# Antibody substitutions at the surface of ComFB

The target, bacterial competence protein ComFB: MQLYNVMERVVKEALDDVMKINDSFCKCQECQVDIMAIALNQLPPKYVGTRKGEVYSKLNTLSNQFNSDAYREITKAIEVVKNKPHHETTPS

The starting antibody Fv: VH: QVQLVQSGAEVKKPGSSVKVSCKASGYDFSIFPIHWVRQAPGQGLEWIGYILPVFGATEYNQNFKDKATITADESTNTAYMELSSLRSEDTAFYFCARLAPPVAYWGQGTTVTVSS VL: DIQLTQSPSSLSASVGDRVTMSCKSSQSLLDEKYGEDDLAWYQQKPGKAPKLLIYWNDRLASGVPSRFSGSGSGTDFTLTISSLQPEDIATYYCHQYYRLTTFGGGTKLEIK

Here is the predicted structure of the unmutated complex.
């Protein structure tokens, strides 16, 4: 077990879901990394250590709000990357 | 590709308990809440509660706090809902679901029938 | 606890009609950071799991016909079907995910 930010996994899964339903942007690894970085920089981190269940039961809100926020930030980040590409858009 | 597969139908006597399973695949099970939703015959959808597996965190509809217990096993990507002290009004169709707009994934549902 | 009240509880309309149904929340569902409402609409046909139609109040889910739309804000929301089709026979539920989760009581739609 190691320290990690759960939001990295949440943002990755959110992007994967959006890529299944949205074909309006480049899905290359470089664009994916840029989208995730923009989204993560707008989201409060949720760090998890070895006592993840106990600590979060006492300290964190028990809501699905952070998952919803991840989808919103991914959607916004897609528009940023789509409007300011650092490479030519390739066919998906 | 995301799938939620629930255990089969149950027929139970009043006063007993039942444990329904919901096995998830195709996504990171630990970081999304799994919700449980009840639908009695001819009735609407009624939220029971959820679990966020990575934290073991649960929340319940007030009406179900003394009826339902929701758990998860990250090693098998499976959520469980146990209903205790079953009564005939617990006869219903029970869904597990991953409800995270812009997407929603539902299990196929499990019928629980409580009859003497 | 956030309560959702749907009206009418049932309604009947003809193919081609414009259909509206209401969902009212006991408190605002507006997310102040994003300026969007945490409200979804689901369609459920008998014997099936619910299907997501609308999310964030006015966004159409993937694969959903454009005759479906959501409107309103804050506490008052409307689902509209612009031209009713025979396959739209179903019960429709609003769903809030602002805090925890709540479903409305449903609106049963029948075709005359």

The site is mostly helical. The heavy chain meets V6, R9, V10, E13, D17 and Y71, plus a patch around V48 and F66, while the light chain surrounds R72 and E73. H: and L: mark heavy and light residues, numbered sequentially along each chain; unprefixed residues belong to ComFB. All structures and outcomes here are computed predictions, plausible but untested. Each design modifies the current lead, initially the starting Fv, and is compared with it.

## Design 1: H:F55W, L:D31S, L:K33D, L:Y34F

H:F55 in CDR-H2 rests against V48, Y56 and F66. In CDR-L1, L:D31 binds Q65 and R72, L:K33 grazes Q42 and E73, and L:Y34 hydrogen-bonds to E73. The design ranks lower. Tryptophan trades Y56 for K46, and the light chain gives up its Q65 and E73 hydrogen bonds and one R72 salt bridge, a plausible cost.

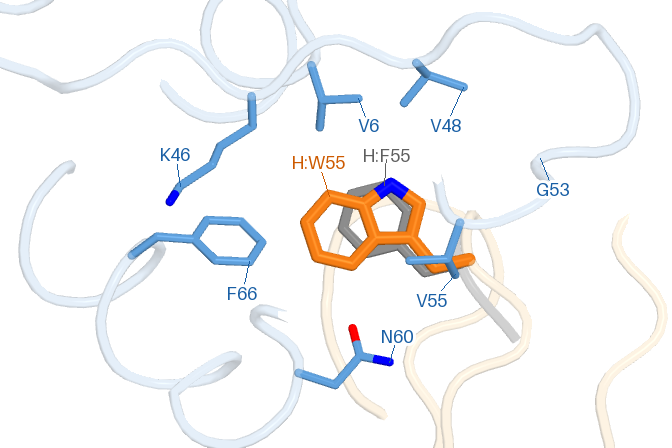
H:F55W near K46, V48 and F66, with the old side chain gray, the new orange and the target blue. Only one of the repeated predictions is pictured each time, with dashes for its possible hydrogen bonds; the text goes by what most predictions agree on, which may be fewer bonds.

## Design 2: H:D28K, L:K33N

H:D28 in CDR-H1 forms a salt bridge with R9; L:K33 is peripheral. This pair is predicted to diminish binding. Asparagine makes no lasting contact, and lysine sets a positive charge beside R9, probably turning attraction into repulsion.

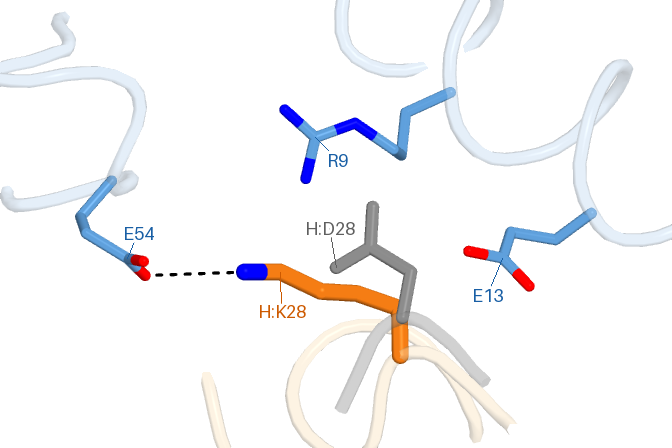
H:D28K beside R9 and E13.

## Design 3: H:I31V, L:D31N

H:I31 lies against V6, R9, V10 and E13. L:D31 pairs with R72 but sits near the acidic D69. The design is predicted to bind better and becomes the current lead. Valine keeps V6, R9 and V10, and neighboring H:F32 gains V10. Asparagine still touches R72, and relieving repulsion from D69 may outweigh the lost polar bonds.

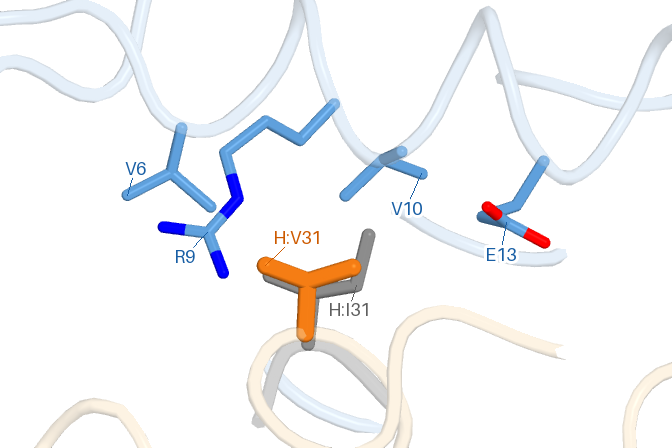
H:I31V among V6, R9, V10 and E13.

## Design 4: H:G56V, L:L100V

H:G56 has no stable contact, and L:L100 in CDR-L3 only brushes N64. The substitutions are predicted to be harmless but are not kept. Neither valine adds a contact, which likely explains the indifference.

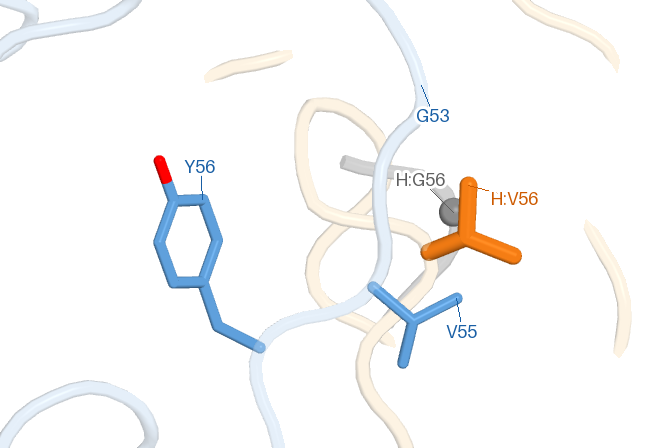
H:G56V near G53, V55 and Y56.

## Design 5: H:A100V, L:W56M

H:A100 in CDR-H3 touches Y71, and L:W56 in CDR-L2 covers Y71 and R72. The ranking is essentially unchanged, so the current lead stays. Valine adds N67 while methionine keeps only R72; gains and losses may cancel.

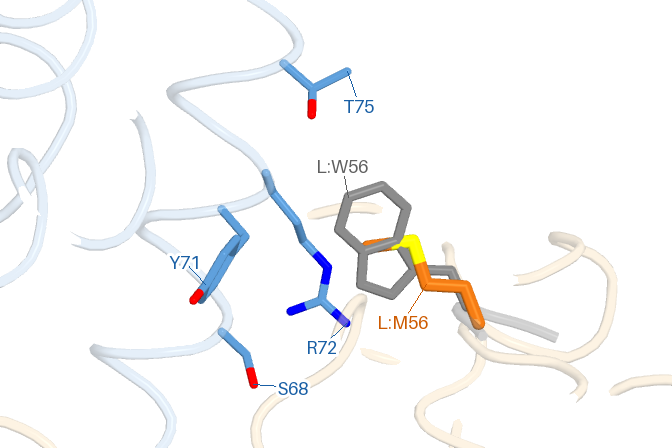
L:W56M beside Y71 and R72.

## Design 6: H:D28A, L:Y34F

H:D28 pairs with R9, while L:Y34 lies along D69, R72, E73 and K76, hydrogen-bonding to E73. Predicted binding is worse. Phenylalanine preserves the ring's packing, so the missing hydroxyl bond and the lost R9 salt bridge are the likely causes, in unknown proportion.

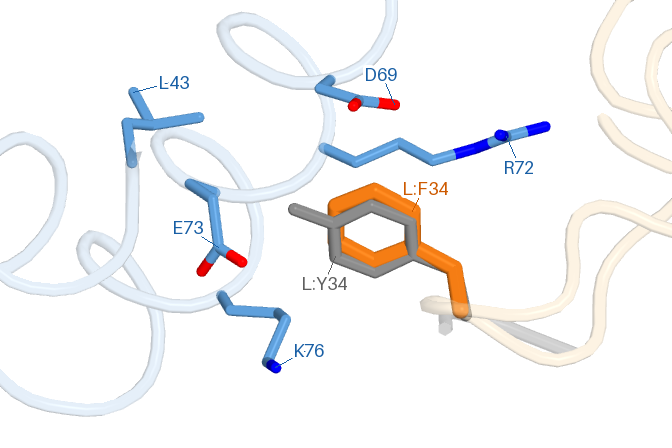
L:Y34F against D69, R72, E73 and K76.

## Design 7: H:D28A, H:V31Y, L:D38N, L:Y97F

H:D28 and L:D38 form salt bridges with R9 and R72, H:V31 meets V6, R9 and V10, and L:Y97 skims S68. Together the substitutions are predicted to be harmful. Tyrosine and asparagine hydrogen-bond to the arginines and phenylalanine settles against S68, apparently too little to replace both bridges and the V10 contact.

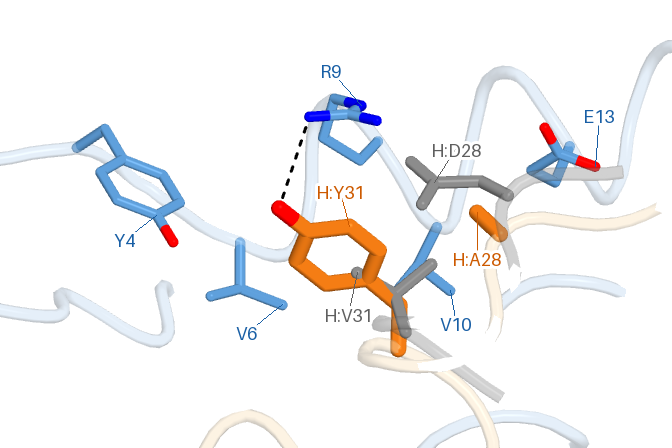
H:V31Y and H:D28A near V6, R9, V10 and E13.

## Design 8: H:Y105H, L:Y98N

H:Y105 hydrogen-bonds to D17, and L:Y98 grazes Q65. This design ranks level with the current lead and is set aside. Histidine loses D17, but new hydrogen bonds to S68 from H:P101's backbone and L:W56 may compensate.

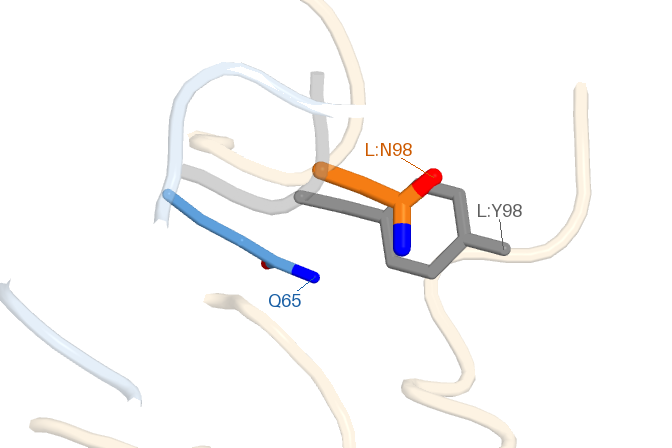
L:Y98N beside Q65.

## Design 9: H:F32H, L:W56D

H:F32 contacts V10, E13, N67 and Y71; L:W56 spans Y71 and R72. Predicted binding holds steady, and the current lead remains. Histidine hydrogen-bonds to N67 and aspartate pairs with R72, perhaps offsetting reduced packing around Y71.

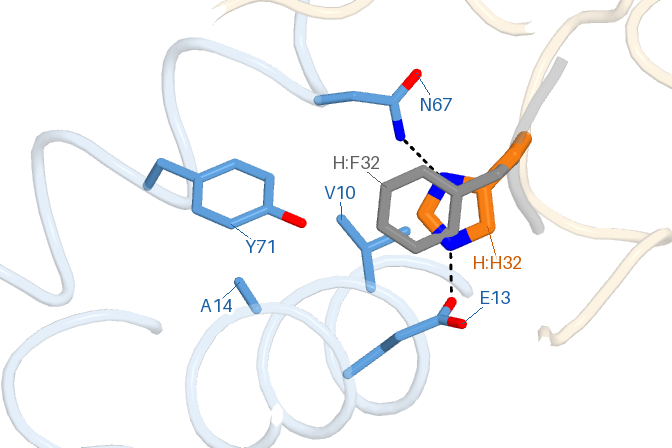
H:F32H among V10, E13, N67 and Y71.

## Design 10: H:I34T, H:A57E, L:E36L, L:R99S

L:E36 forms a salt bridge with R72, H:A57 brushes Y56, and H:I34 and L:R99 make no stable contact. The combination is predicted to boost binding, and all of it carries forward. Leucine lies against R72, glutamate grazes T61, serine grazes Q65, and threonine stays uninvolved. With L:D38 supplying a countercharge, R72 may suit a nonpolar neighbor, though these contacts do not clearly explain the gain.

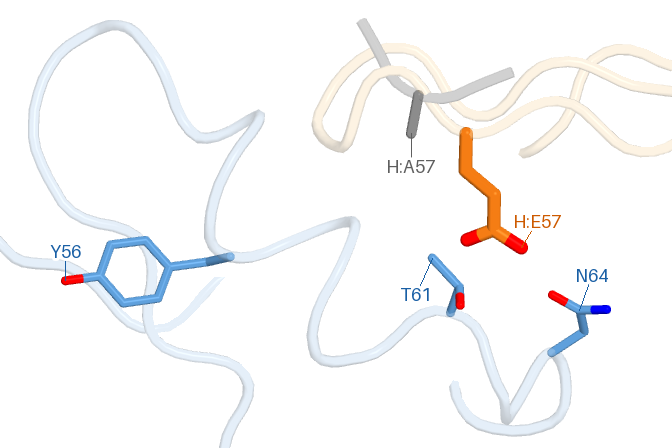
H:A57E near Y56, T61 and N64.

## Design 11: H:V31F, H:A100F, H:P102W, L:N31Q

H:V31 reaches V6, R9 and V10 and makes a backbone hydrogen bond to N67. H:A100 and H:P102 meet Y71, the proline also touching I21, and L:N31 touches R72. The design ranks far lower. Glutamine keeps R72, but H:F31 loses V10 and N67, while H:F100 adds N67 and H:W102 exchanges I21 for V18 and I74. So much added bulk may disturb the fit against the helices.

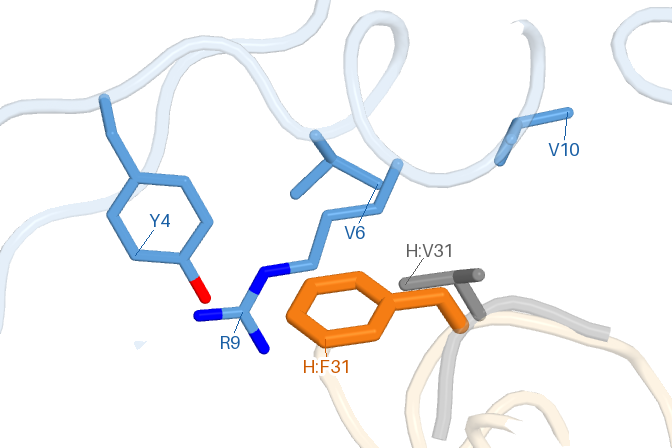
H:V31F near V6, R9 and V10.

## Design 12: H:V31D, H:F32I, H:E57H, H:Y105R

H:V31 and H:F32 share V10, H:E57 brushes T61, and H:Y105 bonds to D17. Binding is predicted to be much worse. Aspartate takes the R9 salt bridge while H:D28 loses it, isoleucine only skims E13 and N67, and histidine and arginine find no partner. Uncovering the hydrophobic V10 probably contributes, alongside the other losses.

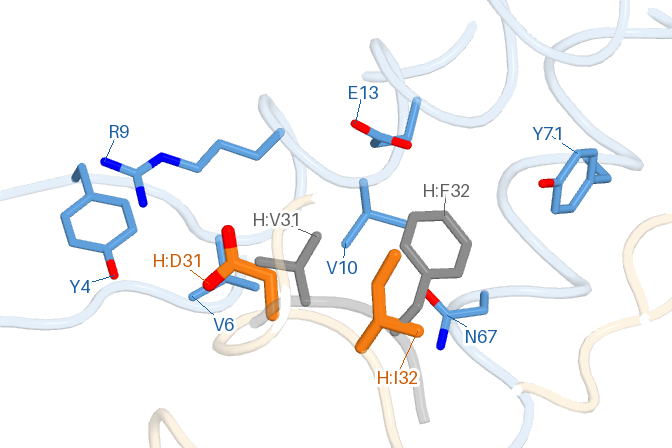
H:V31D and H:F32I near R9, V10, E13 and N67.

## Design 13: H:F32L, H:Y50M

H:F32 extends from V10 and E13 to N67 and Y71, whereas H:Y50 just reaches N64. The pair is predicted to be harmless, leaving the current lead in place. Leucine retains only E13, but methionine and nearby residues gain contacts with L62 and T61, possibly balancing the loss.

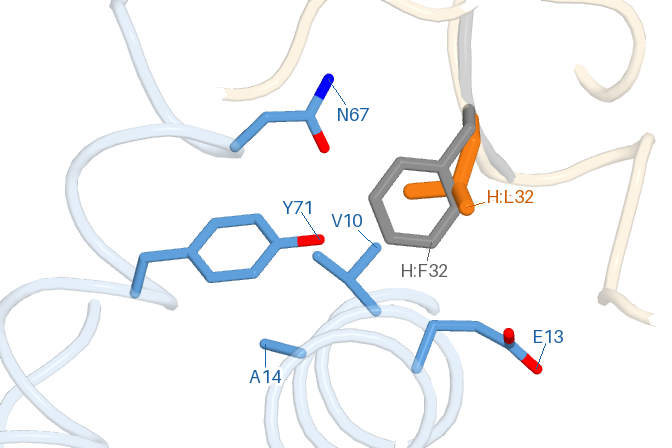
H:F32L among V10, E13, N67 and Y71.

## Design 14: H:D28R, H:Y50F, L:N31S, L:Y98S

H:D28 bridges to R9, H:Y50 grazes N64, L:N31 touches R72, and L:Y98 bonds to Q65 through backbone. The result ranks lower. The Q65 bond survives, phenylalanine brushes S63, and L:S31 loses R72. Arginine pairs with E13 but sits beside R9, suggesting that E13 is a poor substitute partner.

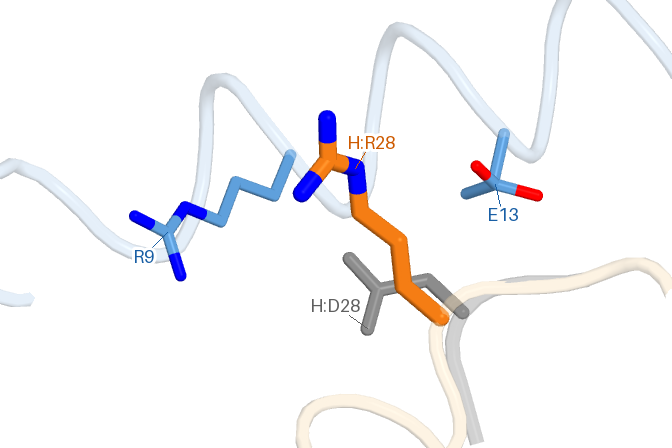
H:D28R beside R9 and E13.

## Design 15: H:V31I, L:L36V

H:V31 sits on V6, R9 and V10, and L:L36 on R72. These conservative substitutions are predicted to diminish binding. Isoleucine keeps the packing but loses the backbone bond to N67, and the shorter valine hardly reaches R72. Either could be responsible.

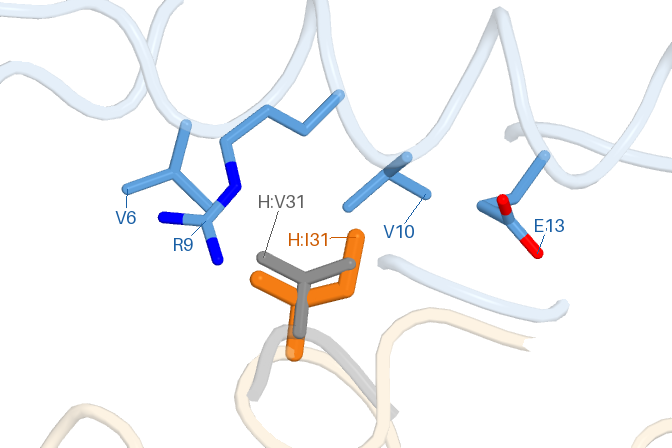
H:V31I among V6, R9 and V10.

## Design 16: H:F55W, L:Y34S

H:F55 contacts V6, V48, S57 and F66; L:Y34 covers R72, E73 and K76. The design is predicted to bind worse. Tryptophan gains K46 but loses V6 and a backbone bond to S57. Serine forfeits the E73 hydrogen bond and nearly all the ring's packing, likely an important loss.

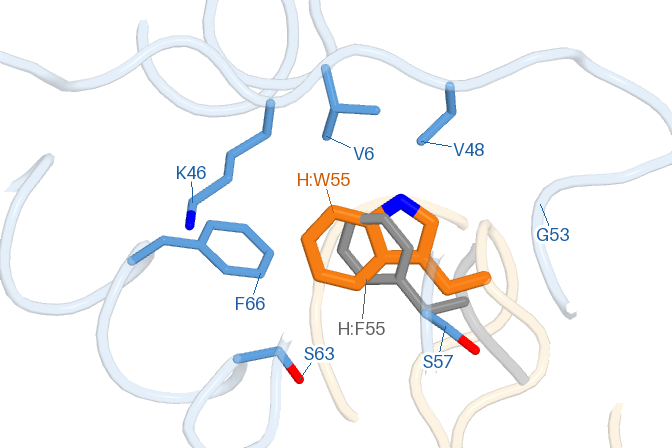
H:F55W near K46, V48, S57 and F66.

## Design 17: H:P33I, L:Y97F

H:P33 lightly touches N67, and L:Y97 makes a backbone hydrogen bond to Q65. The pair is predicted to be helpful and becomes the current lead. Isoleucine rests on N64 and forms a backbone bond to N67, perhaps because it has the amide hydrogen that proline lacks. L:F97 adds a backbone bond to N64, so both may help anchor this stretch.

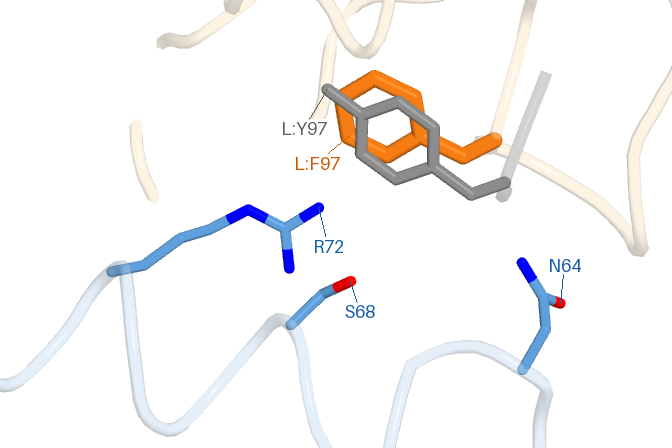
L:Y97F near N64, S68 and R72.

## The final design

Design 17 is the best overall, ranking far higher than the start, with a confidently predicted interface. It carries H:I31V, H:P33I, H:I34T, H:A57E, L:D31N, L:E36L, L:Y97F and L:R99S.

Final sequence: VH: QVQLVQSGAEVKKPGSSVKVSCKASGYDFSVFITHWVRQAPGQGLEWIGYILPVFGETEYNQNFKDKATITADESTNTAYMELSSLRSEDTAFYFCARLAPPVAYWGQGTTVTVSS VL: DIQLTQSPSSLSASVGDRVTMSCKSSQSLLNEKYGLDDLAWYQQKPGKAPKLLIYWNDRLASGVPSRFSGSGSGTDFTLTISSLQPEDIATYYCHQFYSLTTFGGGTKLEIK

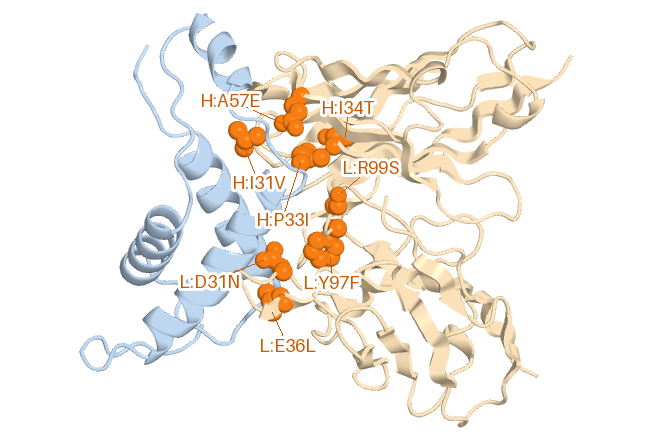
The final complex, with ComFB pale blue, the antibody pale orange and side chains changed from the start as orange spheres.

## What ComFB asks of a binder

Substitutions always come in groups here, so individual preferences are inferences. On the first helix, the predictions favor an acid at H:28 for R9 and a compact valine at H:31 against V6 and V10. Around R72 and E73, they favor aspartate at L:38, leucine at L:36, neutral asparagine at L:31, and tyrosine at L:34 for both ring and hydroxyl.

The best model also pairs H:R98 with D17, places small CDR-H3 residues against Y71, and sets H:F55 on V48, L62 and F66. H:I33 and L:F97 add backbone bonds across N64, Q65 and N67. H:32 and L:56 appear more tolerant when other contacts compensate.

The predictions argue against removing or reversing the H:28 charge, enlarging or charging H:31, replacing L:Y34, tryptophan at H:55, and crowding CDR-H3 with aromatic rings.